Design review of a minibinder against a cold-shock protein

The starting design was a 92-residue minibinder that lay against its target, a cold-shock DNA-binding family protein from Acetobacteraceae, using its fourth strand, two helices and the loop after them. All structures and binding changes described here were computed, and none was measured.

Target sequence: MPTGTVVWYQAHKGYGFIRPDDGGPDVMVHASVVEAAGRRELKKGEEITYEATQLPKKPAPIVTRIAPG

Starting design: DEPFEENGNTLRARIRVGRRTYIATAVFTENSDGTVTYTITITDEDGNSETYVFTVSEEIARYISRKLMKVIMLYLLLDPDEFDDNVTIEEI

Modelled complex:
Amino acid sequence: MPTGTVVWYQAHKGYGFIRPDDGGPDVMVHASVVEAAGRRELKKGEEITYEATQLPKKPAPIVTRIAPG
Amino acid sequence: DEPFEENGNTLRARIRVGRRTYIATAVFTENSDGTVTYTITITDEDGNSETYVFTVSEEIARYISRKLMKVIMLYLLLDPDEFDDNVTIEEI
Repeated sequence: MPTGTVVWYQAHKGYGFIRPDDGGPDVMVHASVVEAAGRRELKKGEEITYEATQLPKKPAPIVTRIAPG
Repeated sequence: DEPFEENGNTLRARIRVGRRTYIATAVFTENSDGTVTYTITITDEDGNSETYVFTVSEEIARYISRKLMKVIMLYLLLDPDEFDDNVTIEEI
């Protein structure tokens, strides 16, 4: 599973971004994914293990799952 | 347990972007190898449609809730920097 570092996460906006460890564009993570992992938020600088899915016509994948913290 | 149900594997939503309205429909199809294919069609007010298809493992599909599917619909239509207070999505 890929790993990356939380760039920022704003719970009031309901999304944030993870910087992949192996490079590539930052990937978006939505609150629904964070809440599904049993969390209320992600902290800037936190290392996250995640799954992401490439969507048609988008340069960066979207996070579909994060590992429980 | 059915590979396809009309109400159980379909999500329909209305997306508003400012004064523009879109209808998005996602259909879930379970493949014989256990992977899941999502077919998402987004139609604008003029009747122009775009269709997006992607396939994921069964494990990943278990995490694509109806709420996450609505987020995917928005991401297909817009870039994340376009998400603001004048963008709404509601299941219909």

On the binder's strand, Y52, F54 and V56 covered the target's T53, L55 and P56, while E50 paired with target K57. The first helix met the target's T64 and R65. The second ran from the target's S32 and E35 across its M28, L55 and I62, and the following loop reached target K58 and F17.

The first variant combined F54V and L76V. On the binder's strand, F54 had rested against target T53, L55 and P56, and L76 in the second helix had touched the same L55. Predicted affinity went down. No reliable pose emerged, possibly because the smaller side chains left target L55 poorly covered, though neither swap could be blamed alone.

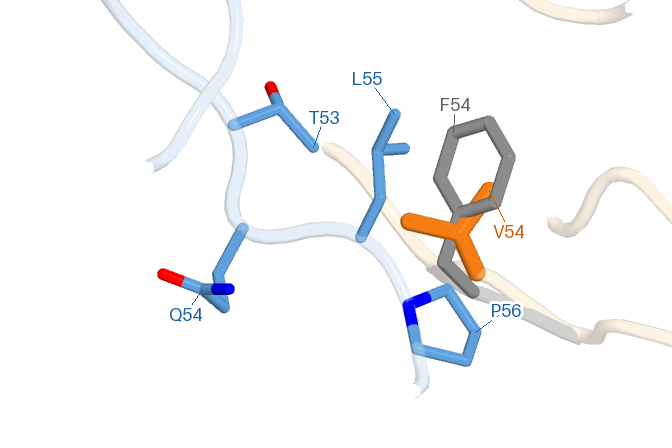
F54V laid onto the earlier pose, with the old side chain gray, the new one orange, and target T53, Q54, L55 and P56 blue. In every panel, a dashed line is a polar contact in that particular model; only those that persist from model to model count as bonds in the text.

N86D changed a binder loop residue that had no lasting contact with the target. It made essentially no difference to predicted complex formation. The aspartate found no partner either, so its charge was probably too remote to matter.

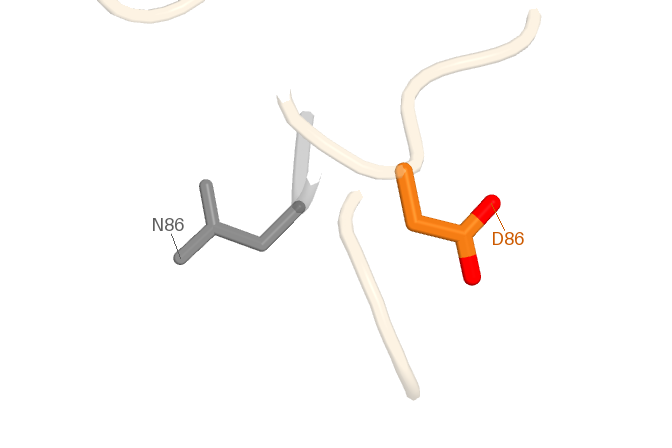
N86D, with no target residue near enough to draw.

F54S replaced the ring lying on target T53, L55 and P56 with a small polar side chain. In the prediction, this variant looked like a worse binder than the running best, still the starting design. It could not be placed with confidence, suggesting that this target patch needed a large nonpolar cover.

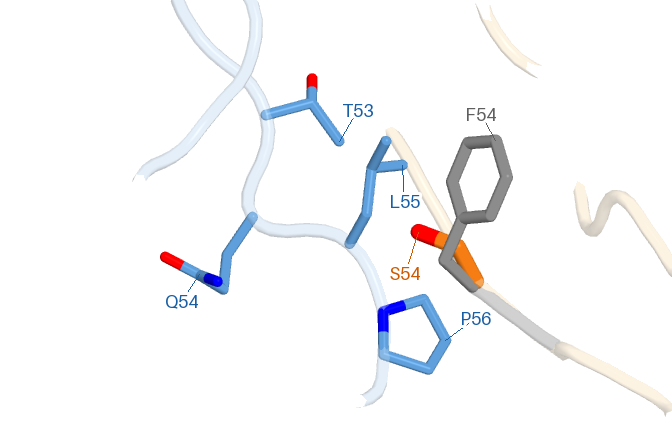
F54S laid onto the earlier pose beside target T53, Q54, L55 and P56.

Y52V, K67H and Y75Q came together. Binder Y52 had touched target P56, K67 had met target S32 and paired with E35, and Y75 had lain among target M28, L55, K58 and I62, hydrogen bonding to the A60 backbone. In a word, predicted binding was worse. The pose became uncertain, and the loss of either ring or of the salt bridge could have contributed.

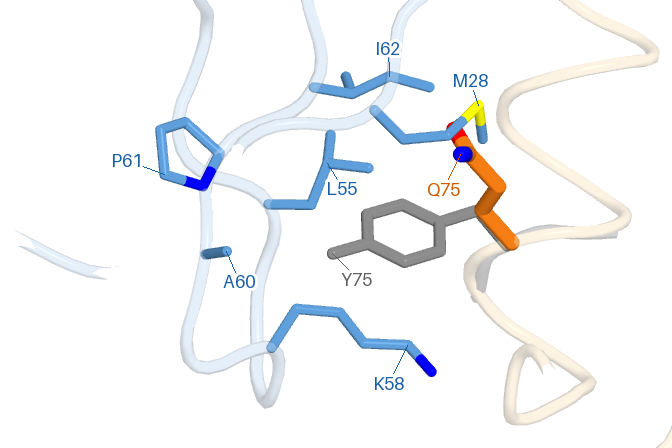
Y75Q laid onto the earlier pose among target M28, L55, K58, A60 and I62.

R19N removed a positive charge from a binder loop with no regular target contact. The affinity prediction came back flat. The asparagine also stayed clear of the target, and the starting design remained the running best.

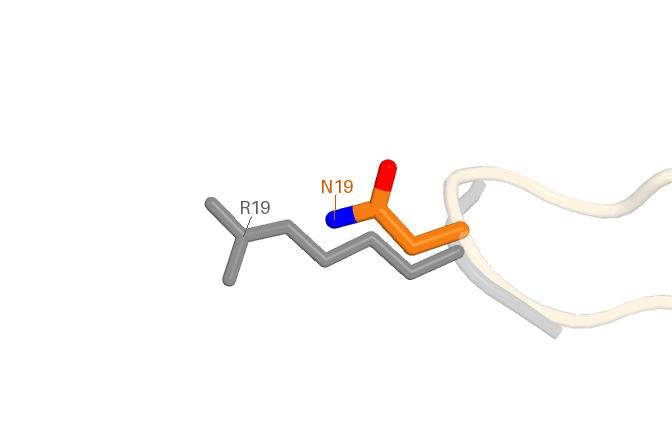
R19N, with the old binder laid onto the new pose and no target residue nearby.

K67N and L68I altered neighbors in the second helix, where the lysine had engaged target S32 and E35 and the leucine had sat against target V33 and T64. The computed consequence for complex formation was a loss. No dependable pose was found. Asparagine cannot form a salt bridge, and isoleucine branches close to the backbone, so either might have unsettled the fit.

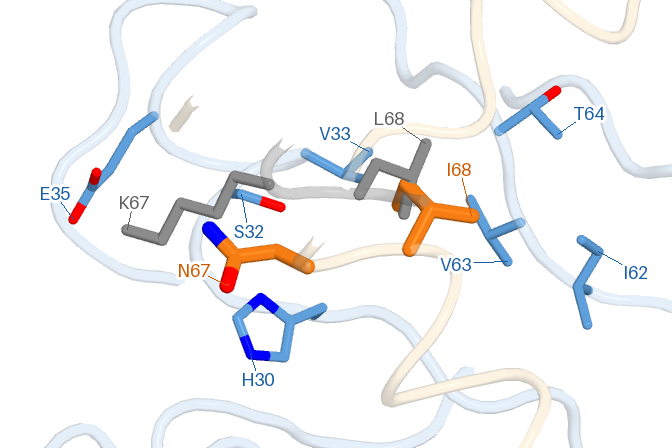
K67N and L68I near target H30, S32, V33, E35 and T64.

L68Y put a hydroxyl-bearing ring in place of the leucine beside target V33 and T64. As modelled, it looked like neither a better nor a worse binder, and it was not kept. The tyrosine reached target M28 and H30 and hydrogen bonded to the V63 backbone. Contacts shifted elsewhere too, with binder Y63 leaving target R65 for S32 and A36, so gains and losses may have cancelled.

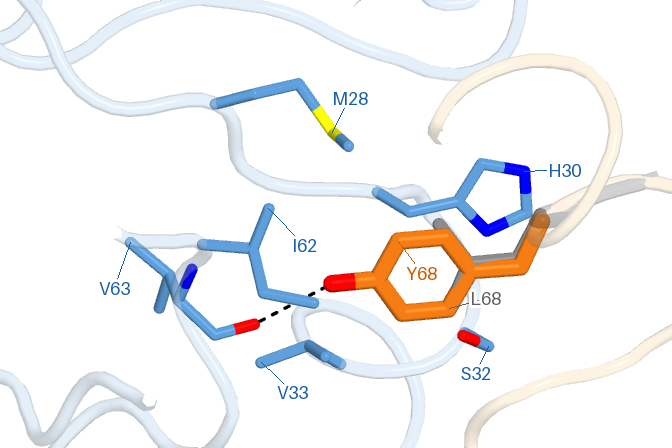
L68Y near target M28, H30, V33 and V63, with the old binder laid onto the new pose.

V53T, I72F and F83L were made together. Binder V53 on the strand had grazed target P56, I72 in the second helix had touched target L55, and F83 in the loop had brushed target Y15 and M28. Put briefly, predicted binding was far better, and all three swaps entered the running best. F72 spanned target L55 and I62, binder L83 and P80 settled on target M28, and T53 of the binder stayed marginal. Fuller nonpolar packing was a likely reason, although no swap was tested alone.

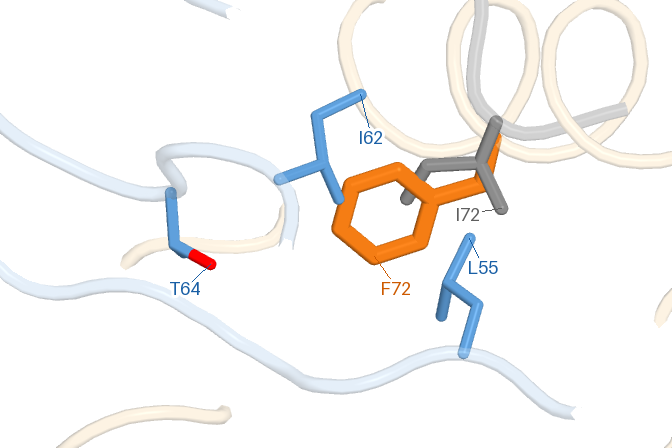
I72F with target L55, I62 and T64.

Y63T shortened a first-helix residue that had both leaned on target R65 and hydrogen bonded to it. Predicted affinity fell sharply. Threonine still touched the arginine but lost the bond, binder E59 came close to the like-charged target E51, and the loop's packing on target M28 slipped. The tyrosine may therefore have helped position the whole binder.

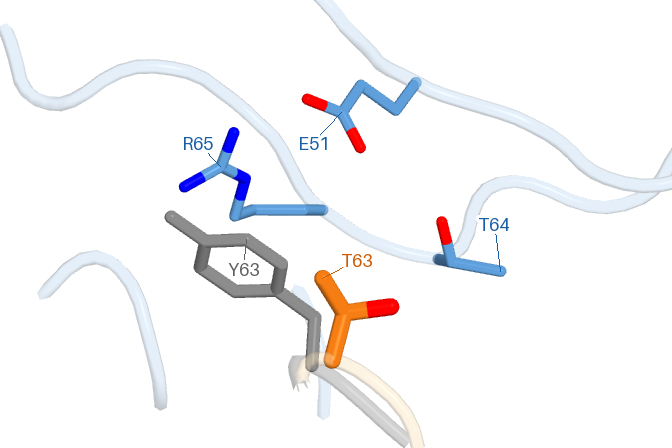
Y63T with target E51, T64 and R65.

I60K introduced a long, positive side chain in the first helix, where isoleucine had only skimmed target T53 and T64. The result was a predicted gain in complex formation, and the swap was carried forward. The lysine hydrogen bonded to the backbone of target A52, and binder F72 gained target T64. Reaching a polar partner from an underused position apparently outweighed some lost packing elsewhere.

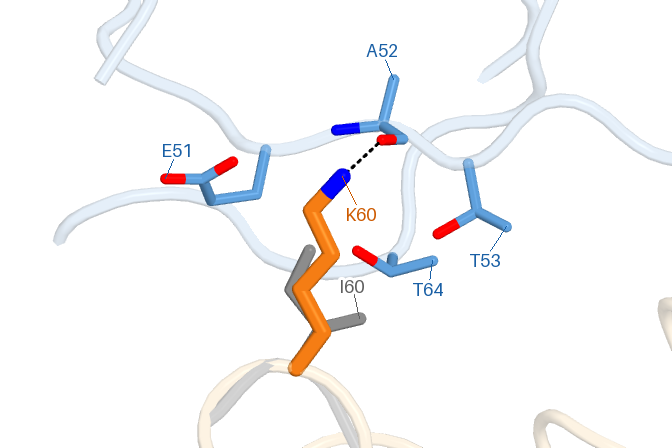
I60K with target E51, A52, T53 and T64.

Y75L replaced the second-helix tyrosine, which now lay against target K58 and I62 and bonded to the A60 backbone. The variant looked about as good a binder as the running best in the prediction, and was set aside. Leucine touched target M28 and I62 and kept the main-chain hydrogen bond to K58. Its new packing may have offset the lost bond to target A60.

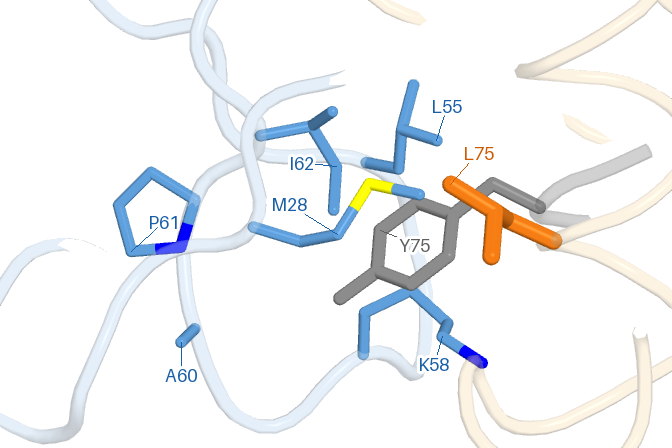
Y75L with target M28, L55, K58, A60 and I62.

L68F enlarged the second-helix leucine resting on target T64. The predicted effect on binding was, in short, far worse. No trustworthy pose remained. Crowding was plausible: tyrosine had been tolerated here, but with a shifted pose, a hydrogen bond that phenylalanine's side chain cannot make, and a smaller residue at binder position 72.

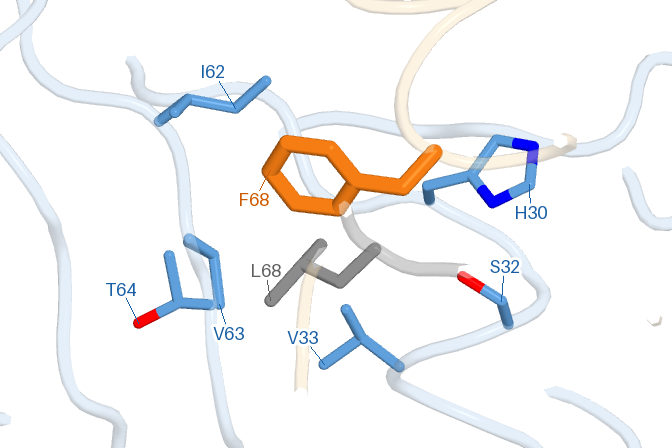
L68F with target H30, V33, I62, V63 and T64.

V71L was paired with P80Y. Binder V71 in the second helix had touched target H30, while P80 in the loop had lain on target F17 and M28 with a main-chain hydrogen bond to Y15. Computed affinity dropped. L71 added target I62 and Y80 covered target Y15, F17 and M28, but binder Y63 and Y75 lost their hydrogen bonds to target R65 and A60. The added bulk may have displaced them, with neither swap clearly responsible.

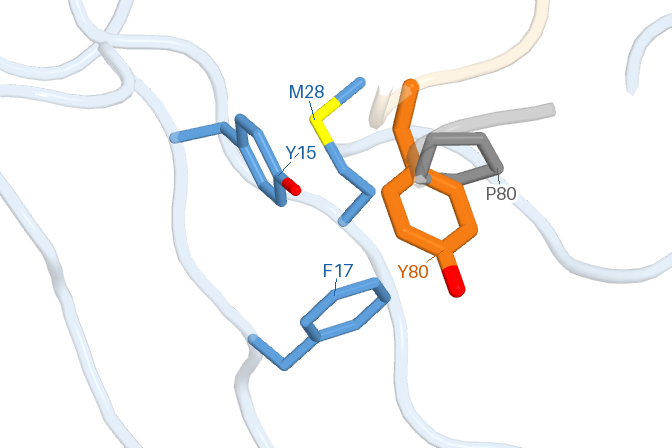
P80Y with target Y15, F17 and M28.

E59K reversed a charge in the first helix. The glutamate had paired with target R65 at the start but had no persistent contact in the running best. For complex formation, the prediction was a loss. The lysine made no persistent contact either, so the contacts did not explain the result.

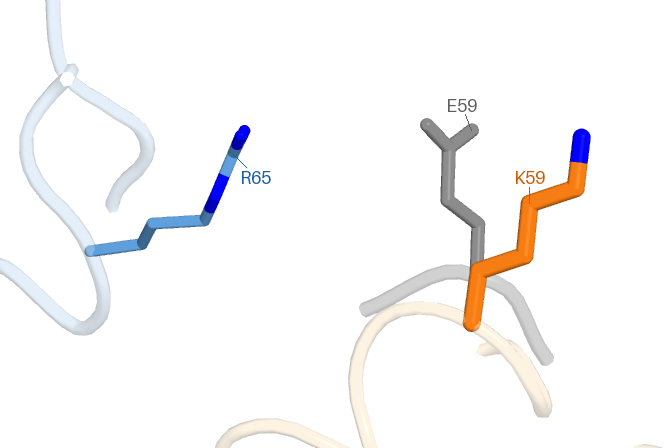
E59K with target R65.

Y75M put a flexible side chain where tyrosine had met target K58, A60 and I62. The modelled variant looked like a weaker binder than the running best. Methionine touched target M28 and I62 and retained the main-chain bond to K58, just as leucine had. The contacts did not distinguish them, though ordering a more flexible side chain may have cost more.

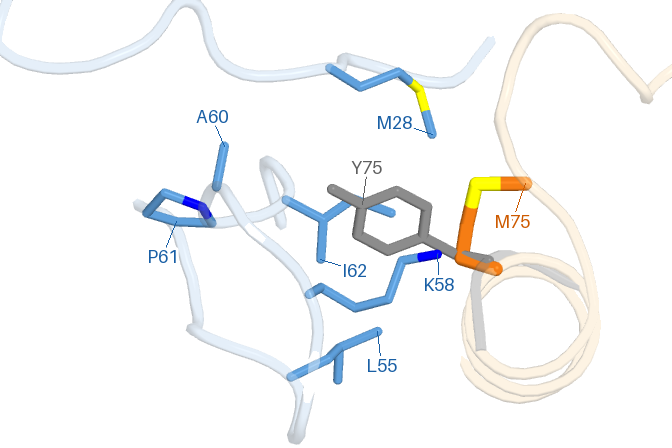
Y75M with target M28, L55, K58, A60 and I62.

Y75Q and P80V changed that same tyrosine along with the proline beside target Y15, F17 and M28. One word covered the binding prediction: worse. Q75 touched target M28 and I62 without bonding to A60, and V80 touched target Y15 and F17 but not M28. A polar amide on a nonpolar patch, or a loop loosened without proline, could have been the cause.

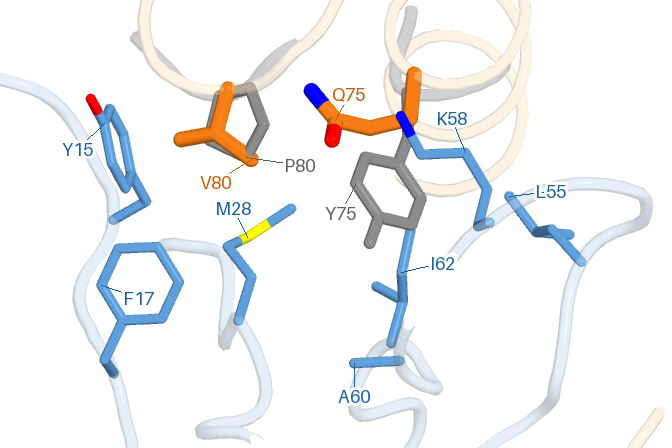
Y75Q and P80V with target Y15, F17, M28, K58 and I62.

Y75L and P80Y were then combined, replacing the tyrosine at target K58, A60 and I62 and the proline at target Y15, F17 and M28. Predicted affinity went up, and both swaps were kept. L75 lay on target M28, L55 and I62, while Y80 spread over target Y15, F17, M28, K58 and I62. Binder K67 regained its salt bridge to target E35, and D79 lost its own to target K58. Since Y75L alone had been neutral, P80Y supplied the gain in this setting, perhaps because the smaller leucine left room for the ring.

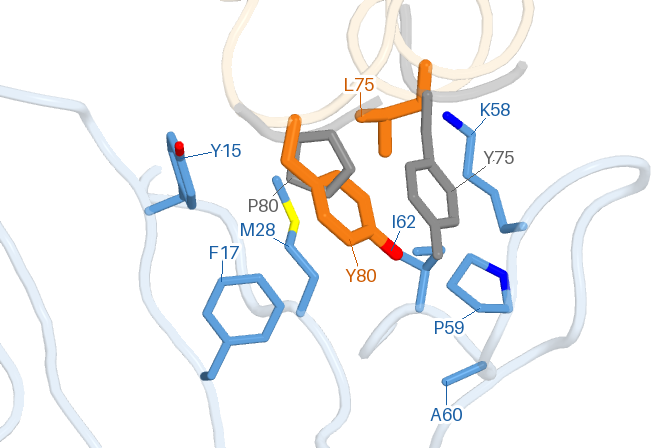
P80Y and Y75L with target Y15, F17, M28, K58 and I62.

That variant was the best overall. It carried V53T, I60K, I72F, Y75L, P80Y and F83L, had a confidently modelled interface, and was predicted to bind far better than the start.

Final design: DEPFEENGNTLRARIRVGRRTYIATAVFTENSDGTVTYTITITDEDGNSETYTFTVSEEKARYISRKLMKVFMLLLLLDYDELDDNVTIEEI

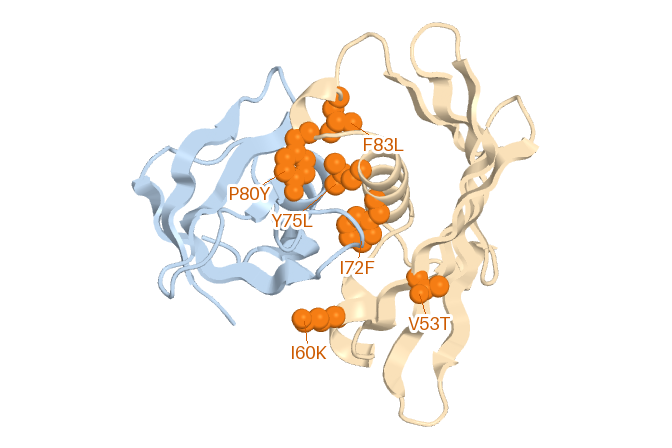
The final complex, with the target pale blue, the binder pale orange and side chains that differ from the start as orange spheres.

The predictions favored broad nonpolar cover of the target's L55, I62 and M28, extending to its Y15 and F17. On the binder, that meant a large ring at position 54, together with F72, which arrived as part of a group of swaps, and leucine at 75 paired with tyrosine at 80. The pairing seemed to matter, since Y80 alongside Y75 and L71 had lowered predicted binding. Around this core, the predictions favored polar side chains with reach: tyrosine at 63 for target R65, and lysine at 60 for the target's A52 backbone and, in the final pose, E51. Lysine at 67 suited target E35, though it was never tested alone.

The predictions argued against small residues at binder positions 54 and 63, phenylalanine in place of leucine at 68, lysine at 59 and methionine at 75. Glutamine at 75 appeared only in combinations that lost ground, and the charge changes at outlying loop positions 19 and 86 offered no predicted benefit.